# Fitting a minibinder to a DUF7053 domain-containing protein

How do you cover a surface where greasy side chains sit among positive charges and exposed backbone? Burying a hydrophobic patch pays, but any polar group buried with it needs a new partner. A DUF7053 domain-containing protein from Xylariales poses this problem to a 71-residue minibinder, built from two helices and a long loop. The structures and binding effects here, however plausible, are computed rather than measured.

Target sequence: MPVETTISTPLPAGVRPASVISLLHNHETYIRVTCPQLISYHRVSSSSSSSSITNVTDRRPTGQTTYKLTLTNRAEGVDSEVDGKAPTGAMLIRTRWRVRADDPGFLREDVEIESNMITRKMVKSNIERGHPEYHRSFLEEAAATNRA

Starting binder: SEEEAIEIIEEMLEELVQLLEAFANGDDNSLLFHGRPADVEMSPEDYEQQILEQALDLMAEYVEEIIEALQ

This is the structural model for those sequences.
Amino acid sequence: MPVETTISTPLPAGVRPASVISLLHNHETYIRVTCPQLISYHRVSSSSSSSSITNVTDRRPTGQTTYKLTLTNRAEGVDSEVDGKAPTGAMLIRTRWRVRADDPGFLREDVEIESNMITRKMVKSNIERGHPEYHRSFLEEAAATNRA
Amino acid sequence: SEEEAIEIIEEMLEELVQLLEAFANGDDNSLLFHGRPADVEMSPEDYEQQILEQALDLMAEYVEEIIEALQ
Repeated sequence: MPVETTISTPLPAGVRPASVISLLHNHETYIRVTCPQLISYHRVSSSSSSSSITNVTDRRPTGQTTYKLTLTNRAEGVDSEVDGKAPTGAMLIRTRWRVRADDPGFLREDVEIESNMITRKMVKSNIERGHPEYHRSFLEEAAATNRA
Repeated sequence: SEEEAIEIIEEMLEELVQLLEAFANGDDNSLLFHGRPADVEMSPEDYEQQILEQALDLMAEYVEEIIEALQ
């Protein structure tokens, strides 16, 4: 059974939900923001402007790792699927990013992790510690580009 | 049941052995710390020690939950 977690960040004053959604739809921006130790990435396929599959290579203290990232745009956000490996076997991380336009609005990330018992909780803990920073980065970039 | 608890513990021990084997072979280039904050630098040895400590802590938490459930 997958482990789940949710990260939610209020939108700062003056940041429009549409601007955040537009950044989430930019798959290169998504990769750059959510992979701060990025070494490289290579688009493997794009079935449309709204969907892509990319091999992403990220730096680790012991070397590097490559995983498959599938991004699918949605009306109010993006769905992400990370398919890769842990020492204990295959790992699948599914994420639904959604922007709520309530007042105040917020950026919400719902995460599901499929892995072995200990590994899935390790990854959950790391996501809960690190993804709020990714939210701040998206929102800062949206604020900087919030001019038509 | 006690049989289900034993199976869960065996699965966790097997997972721990897989982690230790990866460290011994020096080939742990995995998604294990996906989503980790980017601003932490550490040596490969410290990284592997942190993974092991975290795994043992989680295993201890699971075992405590199992023991409580069997009471």

Each variant makes several swaps in the incumbent, the best design so far, and they carry forward only if it wins.

## 1. E15→D + A22→G + L32→F

In helix 1, E15 hydrogen-bonds to the backbone of target M117, I118 and T119. A22 and the loop's L32 rest against target P87. The variant underperforms in silico, with no reliable pose to inspect. Aspartate may be too short to reach that backbone, though the other swaps could also matter.

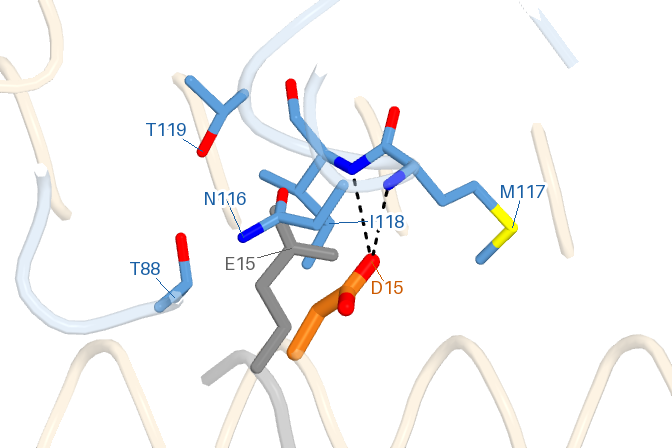
E15→D beside target T88 and N116 to T119, with the old side chain gray, the new one orange and the target blue. These views use one predicted model apiece and draw its polar contacts as dashes; the text goes by what most predictions agree on, which may be fewer bonds.

## 2. E11→D + E15→D + E48→D

E15 shortens again, along with E11 and E48, which only graze target M117 and T62, respectively. This is predicted to weaken binding, and the pose is again uncertain. The shared E15→D swap is the natural suspect, although it is never tested alone.

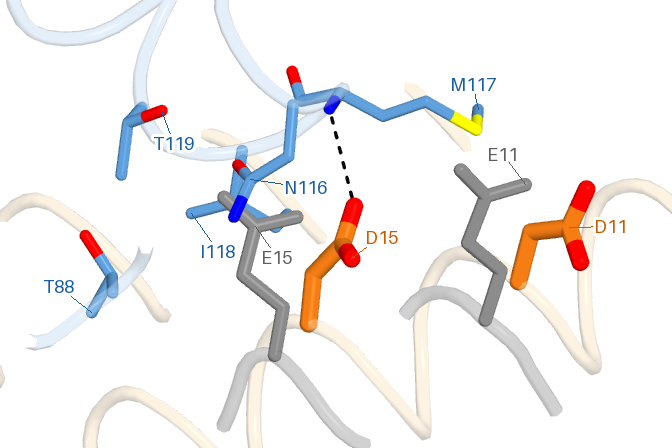
E15→D and E11→D near target T88 and N116 to T119.

## 3. S30→Y + L31→E + F33→G

In the loop, S30's backbone bonds to target R60, L31 lies against target Y67, G84 and M91, and F33 makes little contact. The result is far inferior by the score. No dependable pose emerges, but burying a charge, adding bulk and loosening the loop could each be costly.

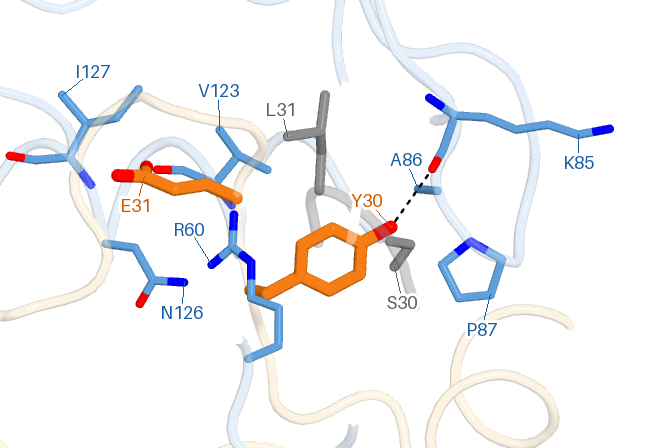
L31→E and S30→Y with target R60, K85, P87 and I127.

## 4. E11→K + L31→I + H34→E

E11 is peripheral, whereas L31 covers target Y67, G84 and M91, and H34 meets target V82 and I93. Predicted binding holds steady. I31 retains target Y67 and M91, E34 shifts to target I127, and K11 finds no lasting partner. Histidine appears dispensable here.

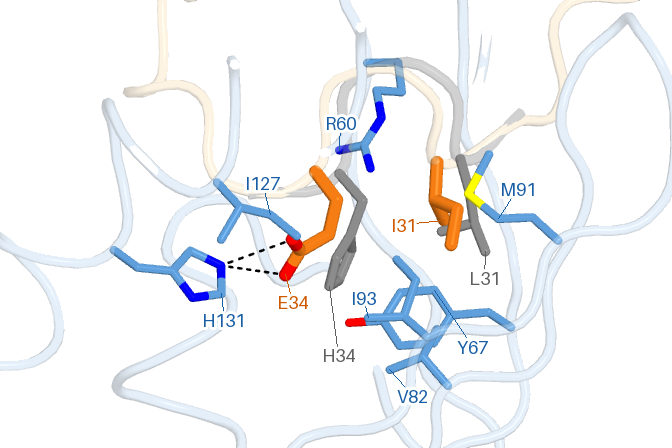
L31→I and H34→E among target Y67, V82, M91, I93 and I127.

## 5. Q18→L + F33→D + Y47→S

Q18 touches target T88, F33 skims target R60 and N126, and helix 2's Y47 leans on target P61 and T62. The variant roughly ties the incumbent. L18, D33 and S47 contact target T88, R60 and P61, respectively, suggesting that neither aromatic ring is essential.

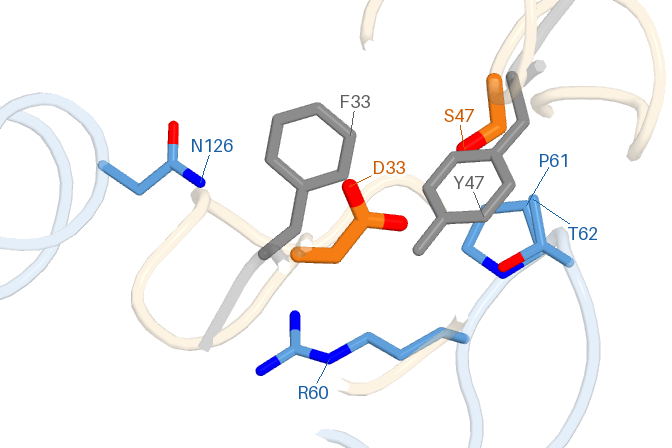
F33→D and Y47→S near target R60, P61, T62 and N126.

## 6. F33→T + L58→E

F33 sits at the interface's edge, while L58 in helix 2 meets target I118, K121 and M122. The pair outperforms the start in silico and becomes the incumbent. T33 stays marginal, and E58 lies against target K121 and M122. An acid may suit the neighboring lysine, but no salt bridge appears in this model and neither swap is isolated.

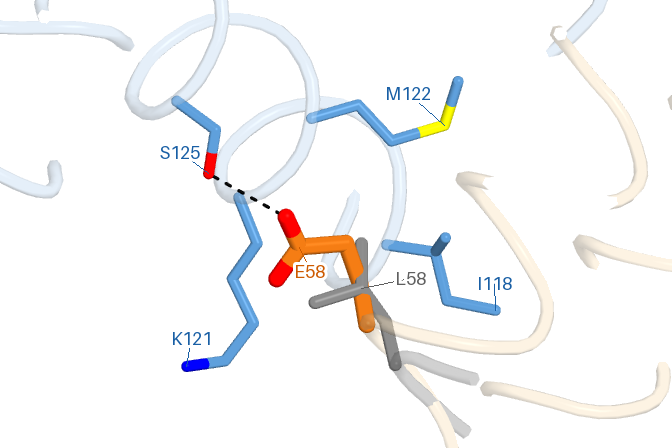
L58→E beside target I118, K121, M122 and S125.

## 7. L31→N + T33→A

L31 now contacts target G84, K85 and M91, while T33 brushes target R60 and N126. The prediction is essentially unchanged. N31 hydrogen-bonds to target T65 and the K85 backbone, and A33's backbone bonds to target R60. Polar bonds may compensate for lost hydrophobic burial.

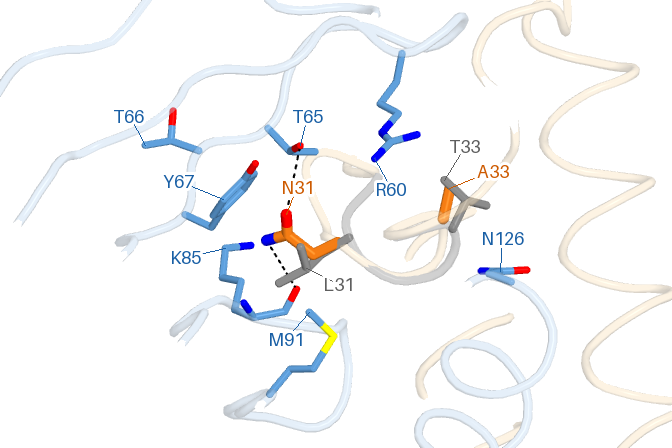
L31→N and T33→A with target R60, T65, K85 and M91.

## 8. D28→T + L31→T + E58→L

D28 lightly touches target Q64, T65 and P87. L31 sits on the target's strands, and E58 against target K121 and M122. This combination is predicted to bind worse, even though T28 and T31 hydrogen-bond to target T62 and K85, respectively. Losing the acid near the lysine may contribute.

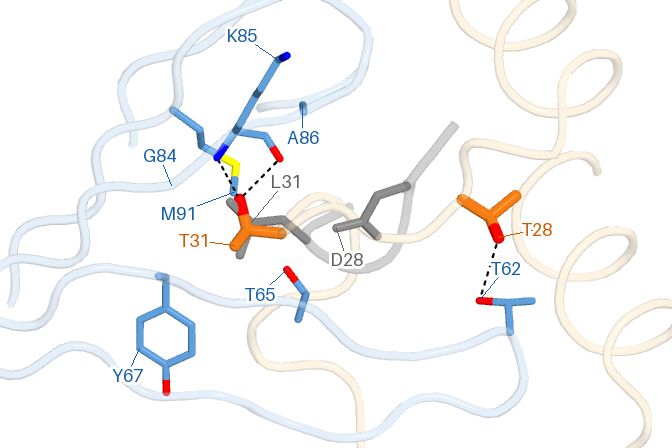
L31→T and D28→T near target T62, Y67, G84 and K85.

## 9. S30→L + P44→Q + M59→I

S30 contacts target R60. In helix 2, P44 meets target P61 and T62, and M59 meets target I118. The variant underperforms in silico. L30 makes only glancing contact, Q44 bonds to target T62, and I59 keeps its predecessor's partner. Lost packing by binder Y47 and E48 might explain the drop.

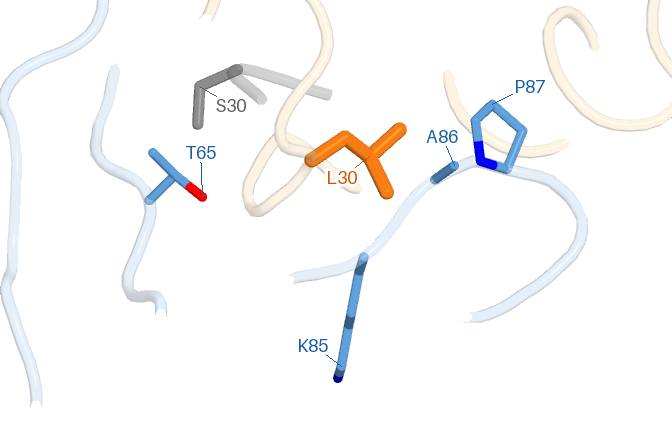
S30→L near target T65, K85, A86 and P87, with the old binder overlaid on the new pose.

## 10. D28→S + H34→Y + Y62→E

D28 is marginal, H34 touches target V82 and I93, and Y62 in helix 2 rests on target M117 and K121. Superior by the score, this variant takes over as incumbent. Y34 keeps histidine's partners and adds target Y67, V123 and I127. E62 forms a salt bridge with target K121, and S28 meets target G63. Fuller packing and charge pairing plausibly both help.

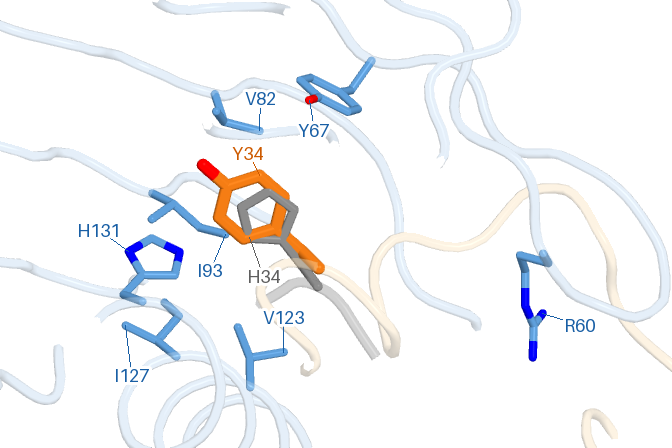
H34→Y among target Y67, V82, I93, V123 and I127.

## 11. L31→A + R36→Q + M59→F

L31 covers target Y67, G84 and M91, the loop's R36 touches target N126, and M59 spans target M117, I118 and K121. The swaps are predicted to weaken binding. Q36 preserves arginine's contacts, but A31 loses target Y67 and M91, and F59 keeps only target I118. Thinner packing is a likely cause.

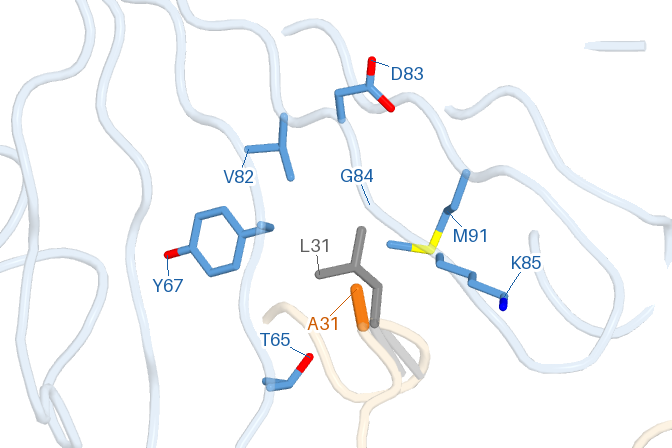
L31→A beside target T65, Y67, G84, K85 and M91.

## 12. E45→I + I51→L

Along helix 2, E45 has no stable target partner, while I51 lies across target M122, S125 and R129. This pair is inferior by the score. L51 keeps target M122 but trades the others for N126, and I45 remains unengaged. Either altered shape or an exposed hydrophobic group could be responsible.

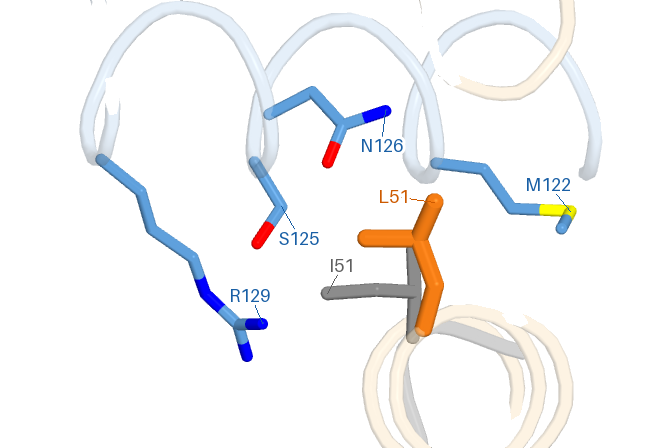
I51→L with target M122, S125, N126 and R129.

## 13. E15→Q + A55→R

E15 bonds to the backbone at the start of a target helix, and A55 touches target K121. The model has this variant binding worse. Q15 keeps the bond to target M117 but loses those to I118 and T119, while R55 reaches the same stretch of backbone. A neutral amide probably caps that helix less well, though arginine's bulk may also interfere.

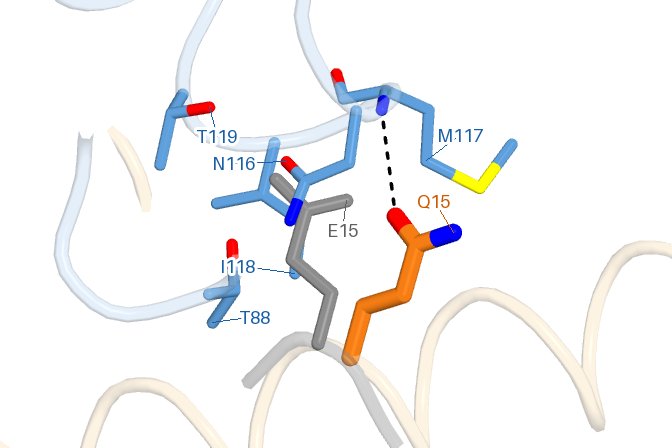
E15→Q beside target T88 and N116 to T119.

## 14. Y47→T + Q50→W + E58→Y

Y47 hydrogen-bonds to target N126, Q50 does so to target R129, and E58 now pairs with the charge of target K121. The variant underperforms in silico by a wide margin. T47 and Y58 make only packing contacts, and W50 scarcely reaches the target. Packing apparently cannot replace these polar links together.

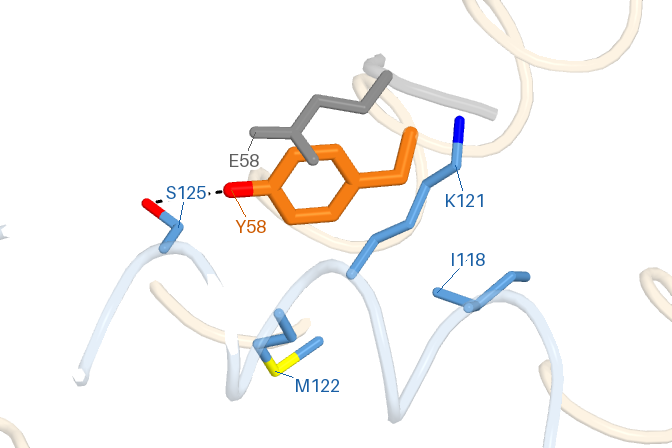
E58→Y near target I118, K121, M122 and S125, with the old binder overlaid on the new pose.

## 15. L31→V + L52→V + M59→W

L31 sits on the target's strands, L52 against target M122, and M59 across target M117, I118 and K121. Computed binding is about level. V31 preserves leucine's contacts, V52 disengages, and W59 holds only target I118. The contacts do not explain why these losses cost so little.

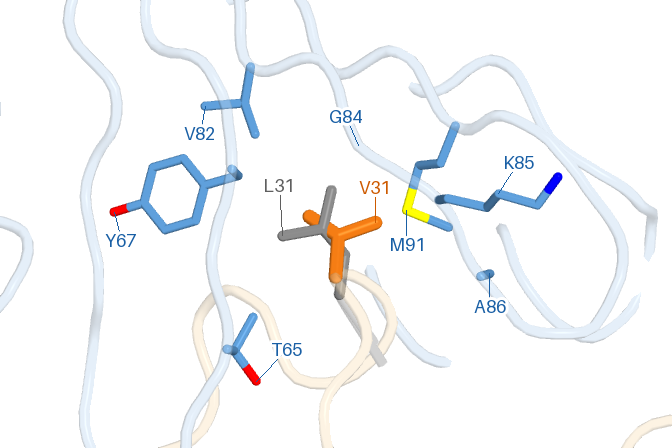
L31→V among target Y67, G84, K85 and M91.

## 16. Q18→A + R36→Q + M59→F

Q18 touches target T88, R36 contacts target N126 and Y134, and M59 lies around target I118. The variant is on par with the incumbent. A18 adds target P87, Q36 retains target N126, and F59 nearly loses contact. Variant 11 shares the last two swaps, which points to L31→A as its liability, unless A18 compensates here.

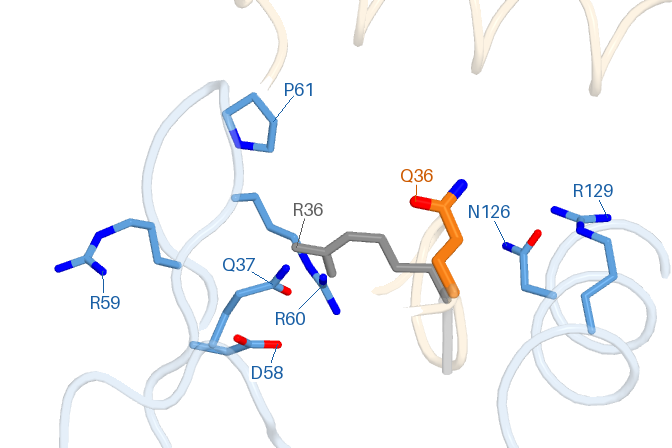
R36→Q near target Q37, R60, N126 and R129.

## 17. Q18→A + A38→I + M59→I

Q18 meets target T88, the loop's A38 touches target P36, and M59 spans target M117, I118 and K121. These swaps are predicted to strengthen binding and are kept. A18 contacts target P87 and T88, I38 moves onto target P61, and I59 holds target I118. Since A18 and I59 also appear in variants that do not win, I38 is a plausible but unproven contributor.

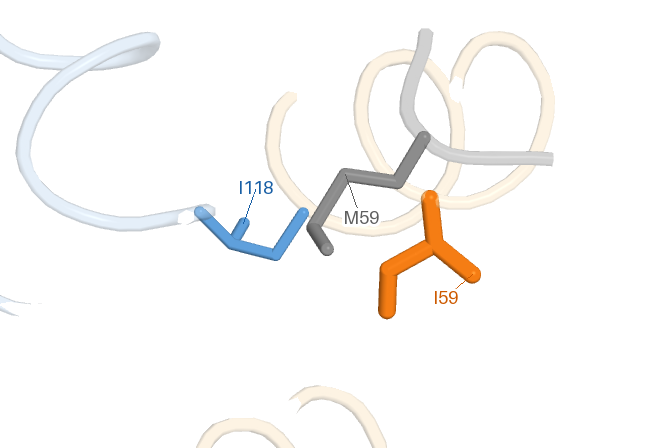
M59→I beside target I118, with the old binder overlaid on the new pose.

## What the target wants

The best design is variant 17, which also carries the swaps from variants 6 and 10. It is far superior to the start by the score, with a confidently predicted interface.

Final binder: SEEEAIEIIEEMLEELVALLEAFANGDSNSLLTYGRPIDVEMSPEDYEQQILEQALDEIAEEVEEIIEALQ

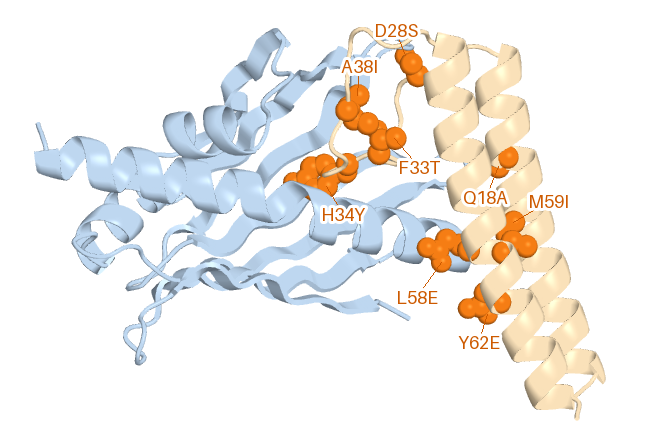
The final complex, with the target pale blue, the binder pale orange and side chains that differ from the start as orange spheres.

The predictions favor glutamate at binder position 15, with the reach and charge to cap the target helix at M117 to T119. Binder I8, M12 and I59 supply hydrophobic cover for target M117 and I118. Acids at binder positions 58 and 62 appear to suit target K121.

In the binder's loop, they favor tyrosine at 34 to fill the patch around target Y67, V82, I93 and I127, and isoleucine at 38 against target P61. Binder position 31 keeps leucine, although isoleucine, valine and a hydrogen-bonding asparagine are tolerated. Positions 18 and 33 are permissive.

Because the swaps come in groups, the cautions are inferences. The predictions argue against shortening or neutralizing binder E15, placing alanine, threonine or glutamate at 31, and trading helix 2's polar contacts for aromatic bulk.